Researcher: The target is the bacterial phosphocarrier protein HPr: MQKAKVEVINNAGLHARAASKLVELTSTYSSDIQIGHDKMVDGKSILSLMMLAAVKGTELNVEVDGGDEKHAITSIIALINDKFGEDE

The starting binder is a nanobody: EVQLVESGGGLVQPGRSLTLSCAASGFTVEGAEMGWYRQAPGKQRELVAAIRGSLPAYADSVKGRFTISRDNAKNSIYLQMNSLRPEDTALYYCARSSSSYSRYKGMVWGQGTQVTVSS

How does it sit on the target?

Modeller: Every structure and outcome here is a prediction rather than a measurement. Numbering is sequential along each chain, without an antibody scheme.

In CDR1, the binder's Glu33 hydrogen-bonds to target Ser45 and the backbone of Ile46 and Leu47. Binder Leu47, Ala50 and Ala57 cover a hydrophobic helical patch formed by target Ile46, Leu47 and Met50. Framework Arg45 and Glu46 form salt bridges with target Glu24 and Arg17, respectively. In CDR3, Ser98 hydrogen-bonds to target Ser27, and Ser100 to target Asp42.

Researcher: Does lysine in place of Tyr101 make the association less stable?

Modeller: No, it is predicted to become more stable. This CDR3 tyrosine only grazes target Gln34, and lysine finds no lasting partner, so contacts don't explain the gain. Positive charge may suit the acidic surface nearby. This mutant becomes the working design.

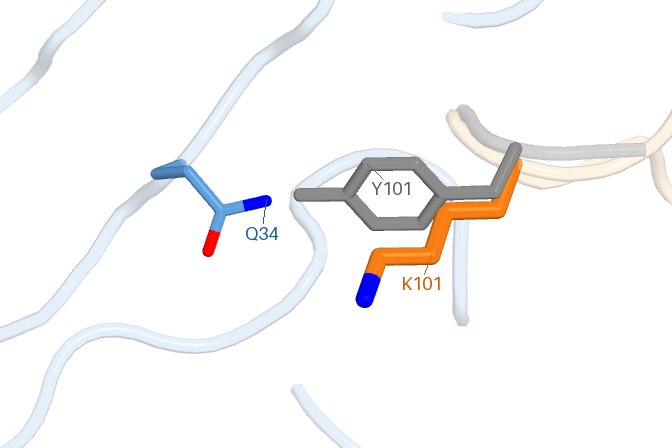
Lysine (orange) in place of Tyr101 (gray), with target Gln34 (blue). Throughout, dashed lines are the polar contacts of just the one model drawn; only those that persist from model to model count as bonds in the text.

Researcher: Choose one label for alanine in place of Ser98: beneficial, detrimental or neutral.

Modeller: Neutral, by prediction. Alanine gives up the hydrogen bond to target Ser27 but rests against Ser27 and Lys44, while binder Ser99 gains a hydrogen bond to target Asp42. These changes may cancel. The edit isn't kept.

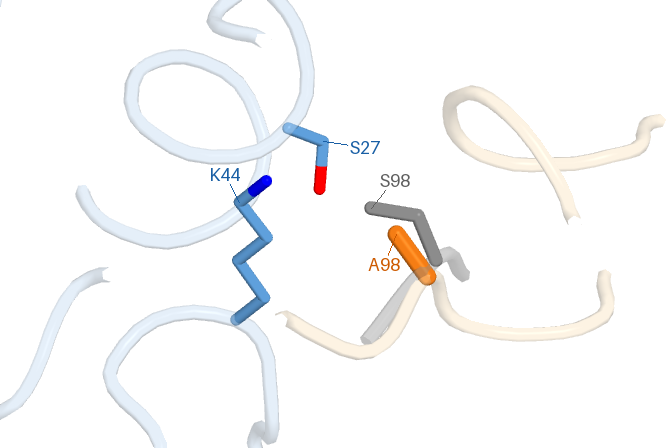
Alanine in place of Ser98, with target Ser27 and Lys44.

Researcher: Could phenylalanine in place of Ser98 weaken the interaction?

Modeller: Unlikely; it is expected to strengthen it. The ring loses serine's hydrogen bond and only brushes target Lys44. Elsewhere, binder Leu55 reaches target Met51 and binder Lys105 engages target Thr28, though binder Trp109 leaves target Glu24. The ring may help by settling the loop. It joins the working design.

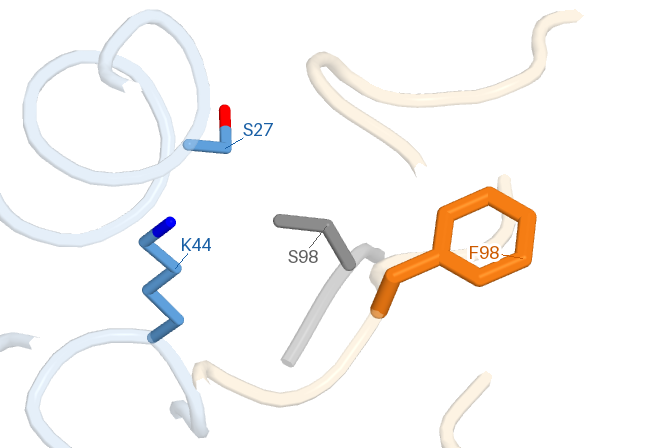
Phenylalanine in place of Ser98, with target Ser27 and Lys44.

Researcher: Should I worry that tyrosine in place of Phe98, with arginine in place of Lys101, might wreck binding?

Modeller: No, the pair is predicted to enhance it. Tyrosine skims target Lys44 as phenylalanine does. In the working design Lys101 now forms a salt bridge with target Asp32, and arginine preserves it. Binder Arg103 gains a salt bridge and a hydrogen bond with target Asp65, although binder Glu33 loses some contact with target Ile46 and Leu47. Neither edit can be credited alone, and both are carried forward.

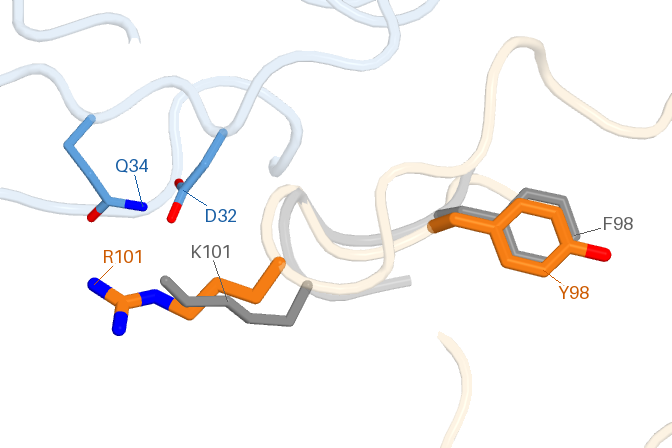
Tyrosine in place of Phe98 and arginine in place of Lys101, with target Asp32 and Gln34.

Researcher: What's the verdict on arginine in place of Ala57 together with leucine in place of Gly106?

Modeller: Unfavourable, with far weaker predicted binding. Ala57 lies against target Met50, and Gly106 makes a backbone-to-backbone hydrogen bond with target Ser27. The mutant cannot be placed reliably on the target. Either larger side chain might crowd the interface, but their effects can't be separated. Neither is kept.

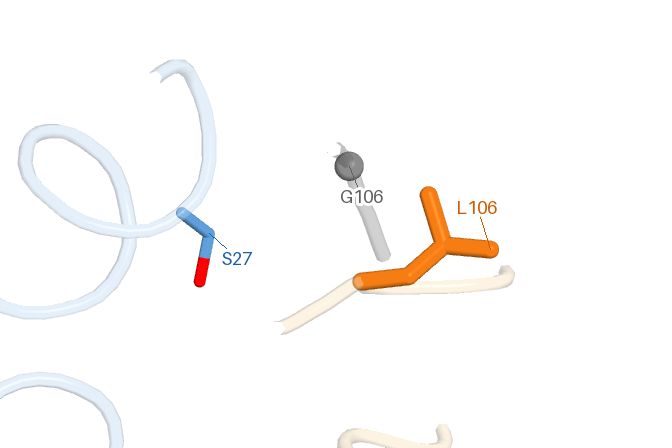
Leucine in place of Gly106, laid onto the working design's pose, with target Ser27.

Researcher: Does isoleucine in place of Tyr98 destabilise the association?

Modeller: Yes, the modelled association is much less stable. Both residues only graze target Lys44, but binder Arg101 and Arg103 lose their salt bridges. A branched side chain may support CDR3 less well than the ring. Tyr98 stays.

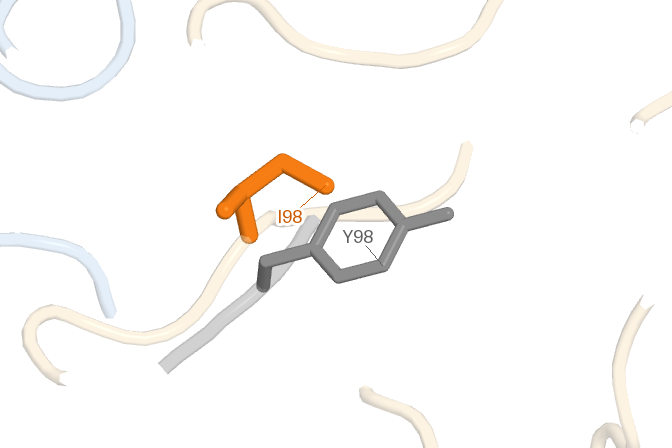
Isoleucine in place of the binder's Tyr98.

Researcher: Is asparagine in place of Ser100 beneficial, detrimental or neutral?

Modeller: Detrimental, in the prediction. Serine hydrogen-bonds to target Asp32 and the backbone of Ile33, both in a strand, and through its own backbone to Asp42. Asparagine trades the Asp32 bond for another to Asp42, and both CDR3 arginines lose their salt bridges. Its extra bulk may displace the loop, so serine remains.

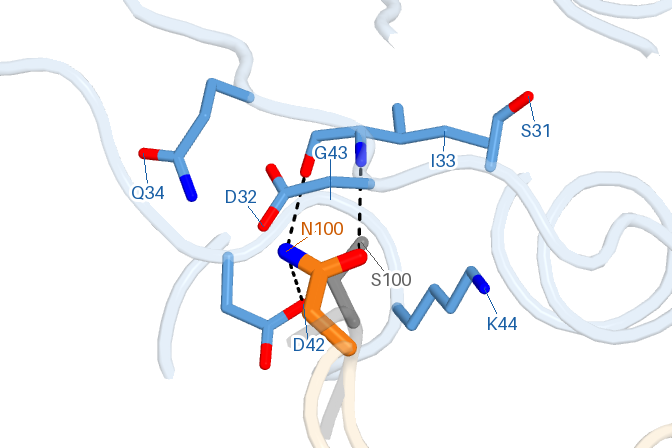
Asparagine in place of Ser100, with target Asp32, Ile33, Asp42 and Lys44.

Researcher: Could glycine in place of Ala57 weaken the interaction?

Modeller: Unlikely; it is expected to stay similar. This CDR2 position loses target Met50 and just brushes target Leu47. Binder Leu55 leaves that leucine, but binder Ala50 meets it and binder Tyr37 reaches target Ile46, perhaps compensating. The working design is unchanged.

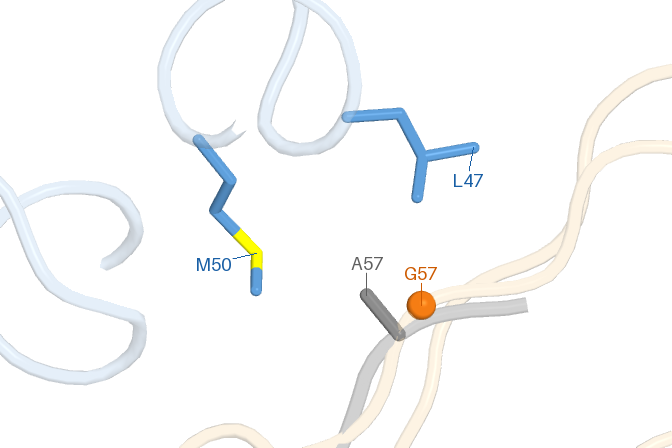
Glycine in place of Ala57, with target Leu47 and Met50.

Researcher: I'm worried tyrosine in place of Ala57 might wreck binding. Should I be?

Modeller: Binding is predicted to worsen, yes. Tyrosine touches target Leu47 as well as Met50, but the binder's own Leu47 loses target Ser20. A large ring here may push the neighbouring framework away. Alanine stays.

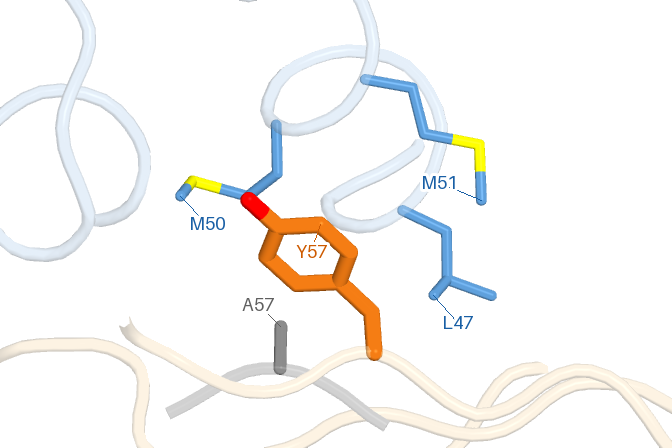
Tyrosine in place of Ala57, with target Leu47, Met50 and Met51.

Researcher: What's the verdict on threonine in place of Pro56 plus aspartate in place of Ser100?

Modeller: Unfavourable: computed binding is weaker. Threonine, like proline, hardly meets target Leu47. Aspartate loses all of serine's contacts, and binder Arg101 loses its salt bridge. Repulsion from target Asp32 and Asp42 is plausible, though this mutant doesn't isolate either edit. Both are dropped.

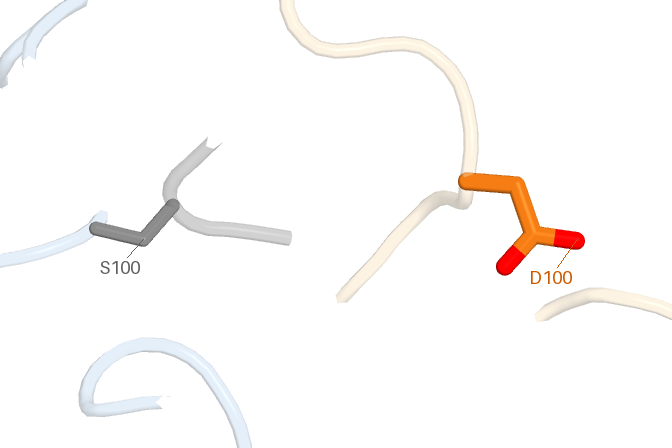
Aspartate in place of Ser100, with the earlier binder laid onto the mutant's pose.

Researcher: Is methionine in place of Glu33 a neutral change?

Modeller: No, it is predicted to be strongly detrimental. Glutamate hydrogen-bonds to target Ser45 and the backbone of Ile46, where a helix begins. The mutant has no trustworthy placement, so its contacts are unknown. Methionine presumably can't stand in for the carboxylate as a hydrogen-bond acceptor. Glu33 stays.

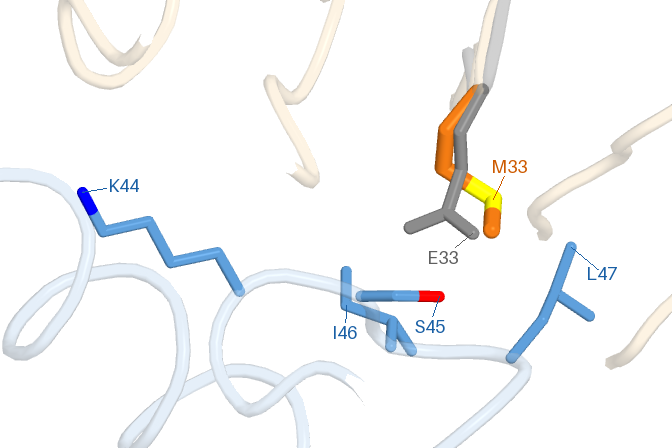
Methionine in place of Glu33, laid onto the working design's pose, with target Ser45, Ile46 and Leu47.

Researcher: Does asparagine in place of Ser99 make the association less stable?

Modeller: No, predicted stability is about the same. Serine lightly touches target Asp42, and asparagine adds only a glancing contact with target Lys44. Nothing else shifts appreciably, and the edit isn't adopted.

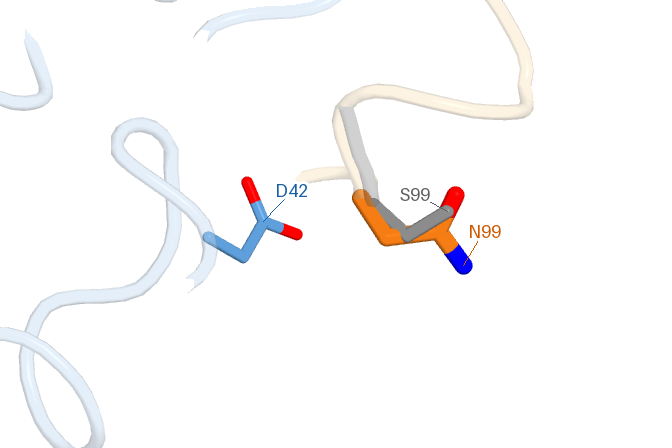
Asparagine in place of Ser99, with target Asp42.

Researcher: Which label fits aspartate in place of Tyr104: beneficial, detrimental or neutral?

Modeller: Neutral, as modelled. This CDR3 tyrosine only skims target Ser27, Tyr29 and Lys44, and aspartate holds on to nothing. Binder Arg103 also loses its bonds to target Asp65, which suggests that pairing is dispensable here. The working design keeps tyrosine.

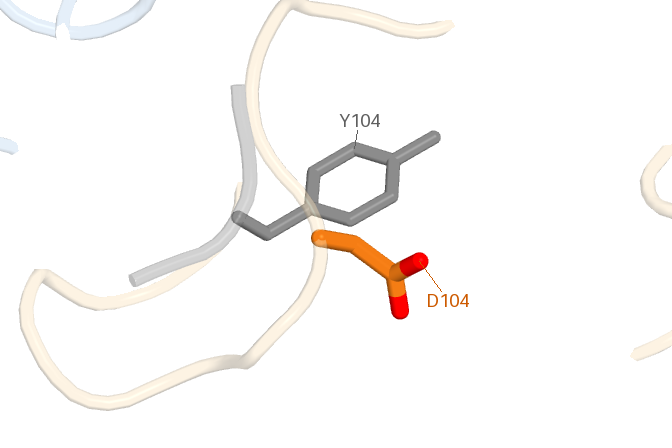
Aspartate in place of the binder's Tyr104.

Researcher: Could alanine in place of Ser100 weaken the interaction?

Modeller: Yes, it is expected to weaken it greatly. Alanine keeps the backbone bond to target Asp42 and the contact with Lys44, but without a hydroxyl it loses the hydrogen bonds to target Asp32 and Ile33. Binder Arg103 also releases target Asp65. Serine's hydroxyl appears to anchor the loop, and it stays.

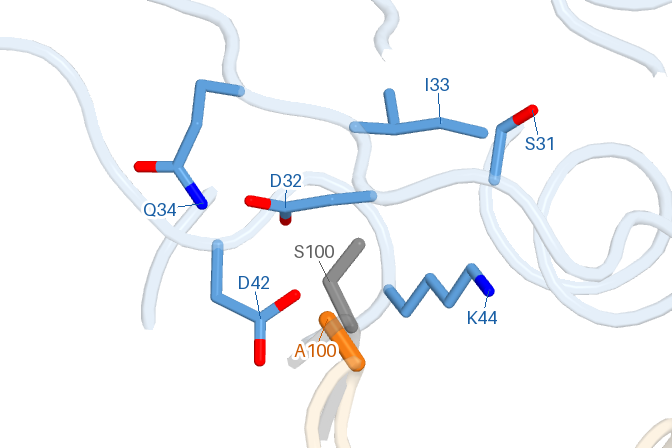
Alanine in place of Ser100, with target Asp32, Ile33, Asp42 and Lys44.

Researcher: Should I worry about isoleucine in place of Tyr58?

Modeller: No, it seems to leave predicted binding alone. This CDR2 tyrosine scarcely reaches target Ala16 and isoleucine makes no persistent contact, so there is probably little to lose. The edit isn't carried forward.

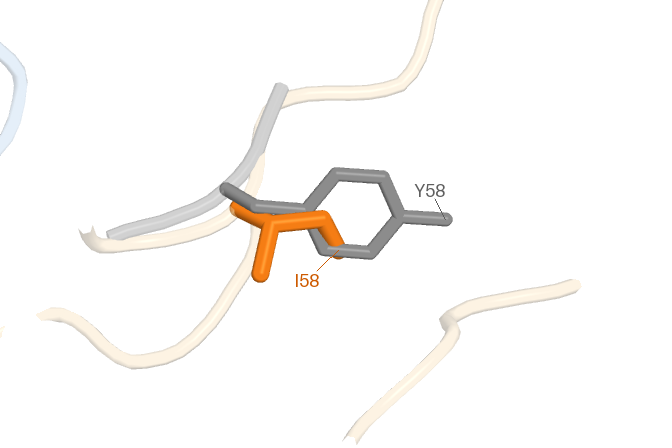
Isoleucine in place of the binder's Tyr58.

Researcher: What's the verdict on serine in place of Tyr98?

Modeller: Unfavourable, with much weaker modelled binding. Serine regains the starting hydrogen bond to target Ser27, whereas tyrosine merely brushes Lys44. Yet binder Arg101 loses its bridge to target Asp32, and binder Ser100 leaves target Lys44. The ring's apparent support of its neighbours seems worth more than that direct bond, so it remains.

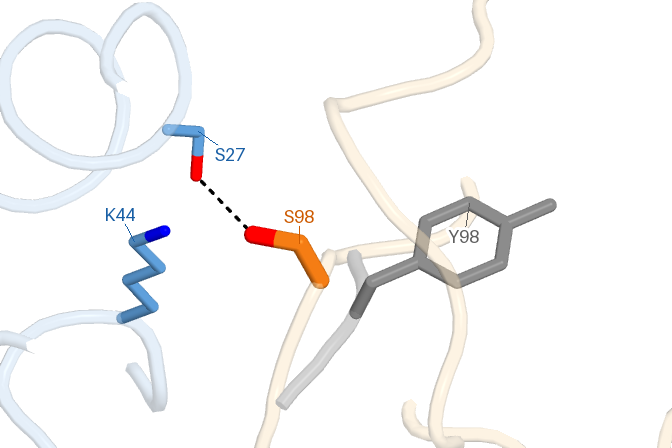
Serine in place of Tyr98, with target Ser27 and Lys44.

Researcher: Is isoleucine in place of Ser99 neutral as far as binding goes?

Modeller: No, it is computed to be highly detrimental. The position itself loses only a faint touch on target Asp42, but neighbouring Ser100 loses its packing against target Asp32 and its bond to Ile33. Since asparagine is tolerated, isoleucine's hydrophobicity or its branching near the backbone may distort the loop. Serine stays.

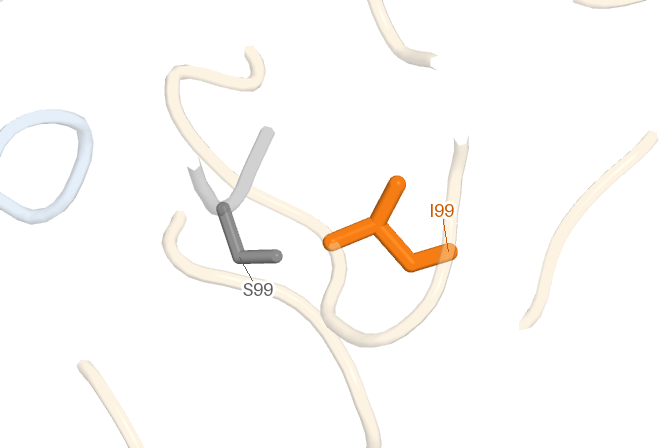
Isoleucine in place of Ser99, with the earlier binder laid onto the mutant's pose.

Researcher: Does histidine in place of Tyr98, with glutamate in place of Ser99, make the association less stable?

Modeller: Yes, far less stable in the prediction. Histidine makes fuller contact than tyrosine, resting on target Ser27 and Lys44, while glutamate finds no partner. Binder Leu47, Leu55 and Ser100 each lose some packing. The smaller polar ring, an acid near target Asp42, or both could be responsible. Neither is kept.

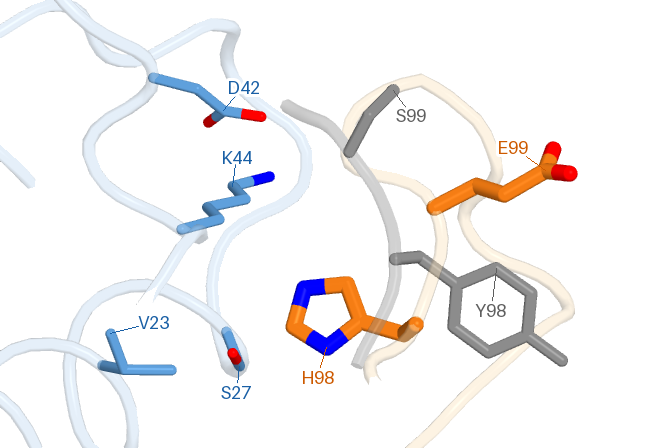
Histidine in place of Tyr98 and glutamate in place of Ser99, with target Ser27, Asp42 and Lys44.

Researcher: Choose a label for aspartate in place of Arg103: beneficial, detrimental or neutral.

Modeller: Detrimental, by prediction. Arginine forms a salt bridge with target Asp65 and hydrogen-bonds to its backbone; aspartate does neither, and binder Mett107's contact with target Ser27 goes too. Because the mutant at position 104 loses the same Asp65 bonds without penalty, the cost may come from putting negative charge near target Asp32 and Asp65. Arginine stays.

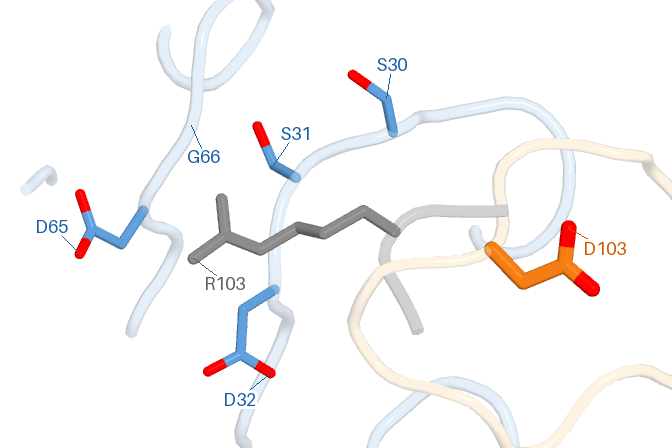
Aspartate in place of Arg103, with target Ser30, Asp32 and Asp65.

Researcher: Which design ranks best overall?

Modeller: The one with tyrosine in place of Ser98 and arginine in place of Tyr101. Its interface is confidently modelled, and it is predicted to bind far better than the start: EVQLVESGGGLVQPGRSLTLSCAASGFTVEGAEMGWYRQAPGKQRELVAAIRGSLPAYADSVKGRFTISRDNAKNSIYLQMNSLRPEDTALYYCARSYSSRSRYKGMVWGQGTQVTVSS

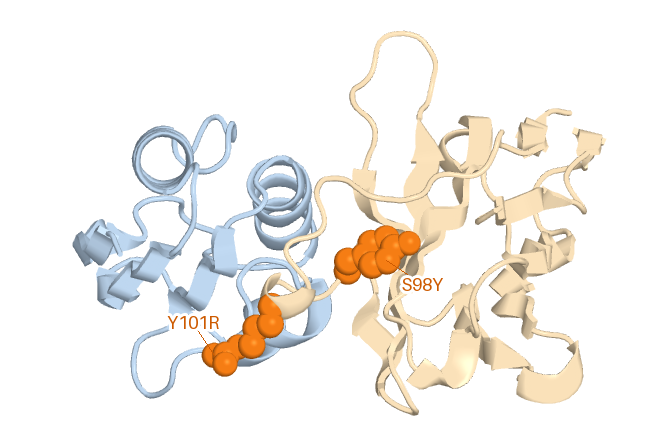
The final complex, with the target pale blue, the binder pale orange and side chains that differ from the start as orange spheres.

Researcher: What does this target want from a binder?

Modeller: The predictions favour two polar anchors on the binder: Glu33 at the start of the target's Ile46 helix, and Ser100, small and hydroxyl-bearing, against target Asp32, Ile33 and Asp42. They favour tyrosine or phenylalanine at binder position 98, probably to support CDR3, and positive side chains at 101 and 103 facing target Asp32 and Asp65. Position 57 does best kept small beside target Met50, and 99 small and polar, while 58 and 104 each tolerate the replacement tried.

They argue against stripping either anchor of its hydrogen bonds, adding bulk at 57 or 100, putting isoleucine at 98 or 99, and pointing acidic side chains at the target's aspartates.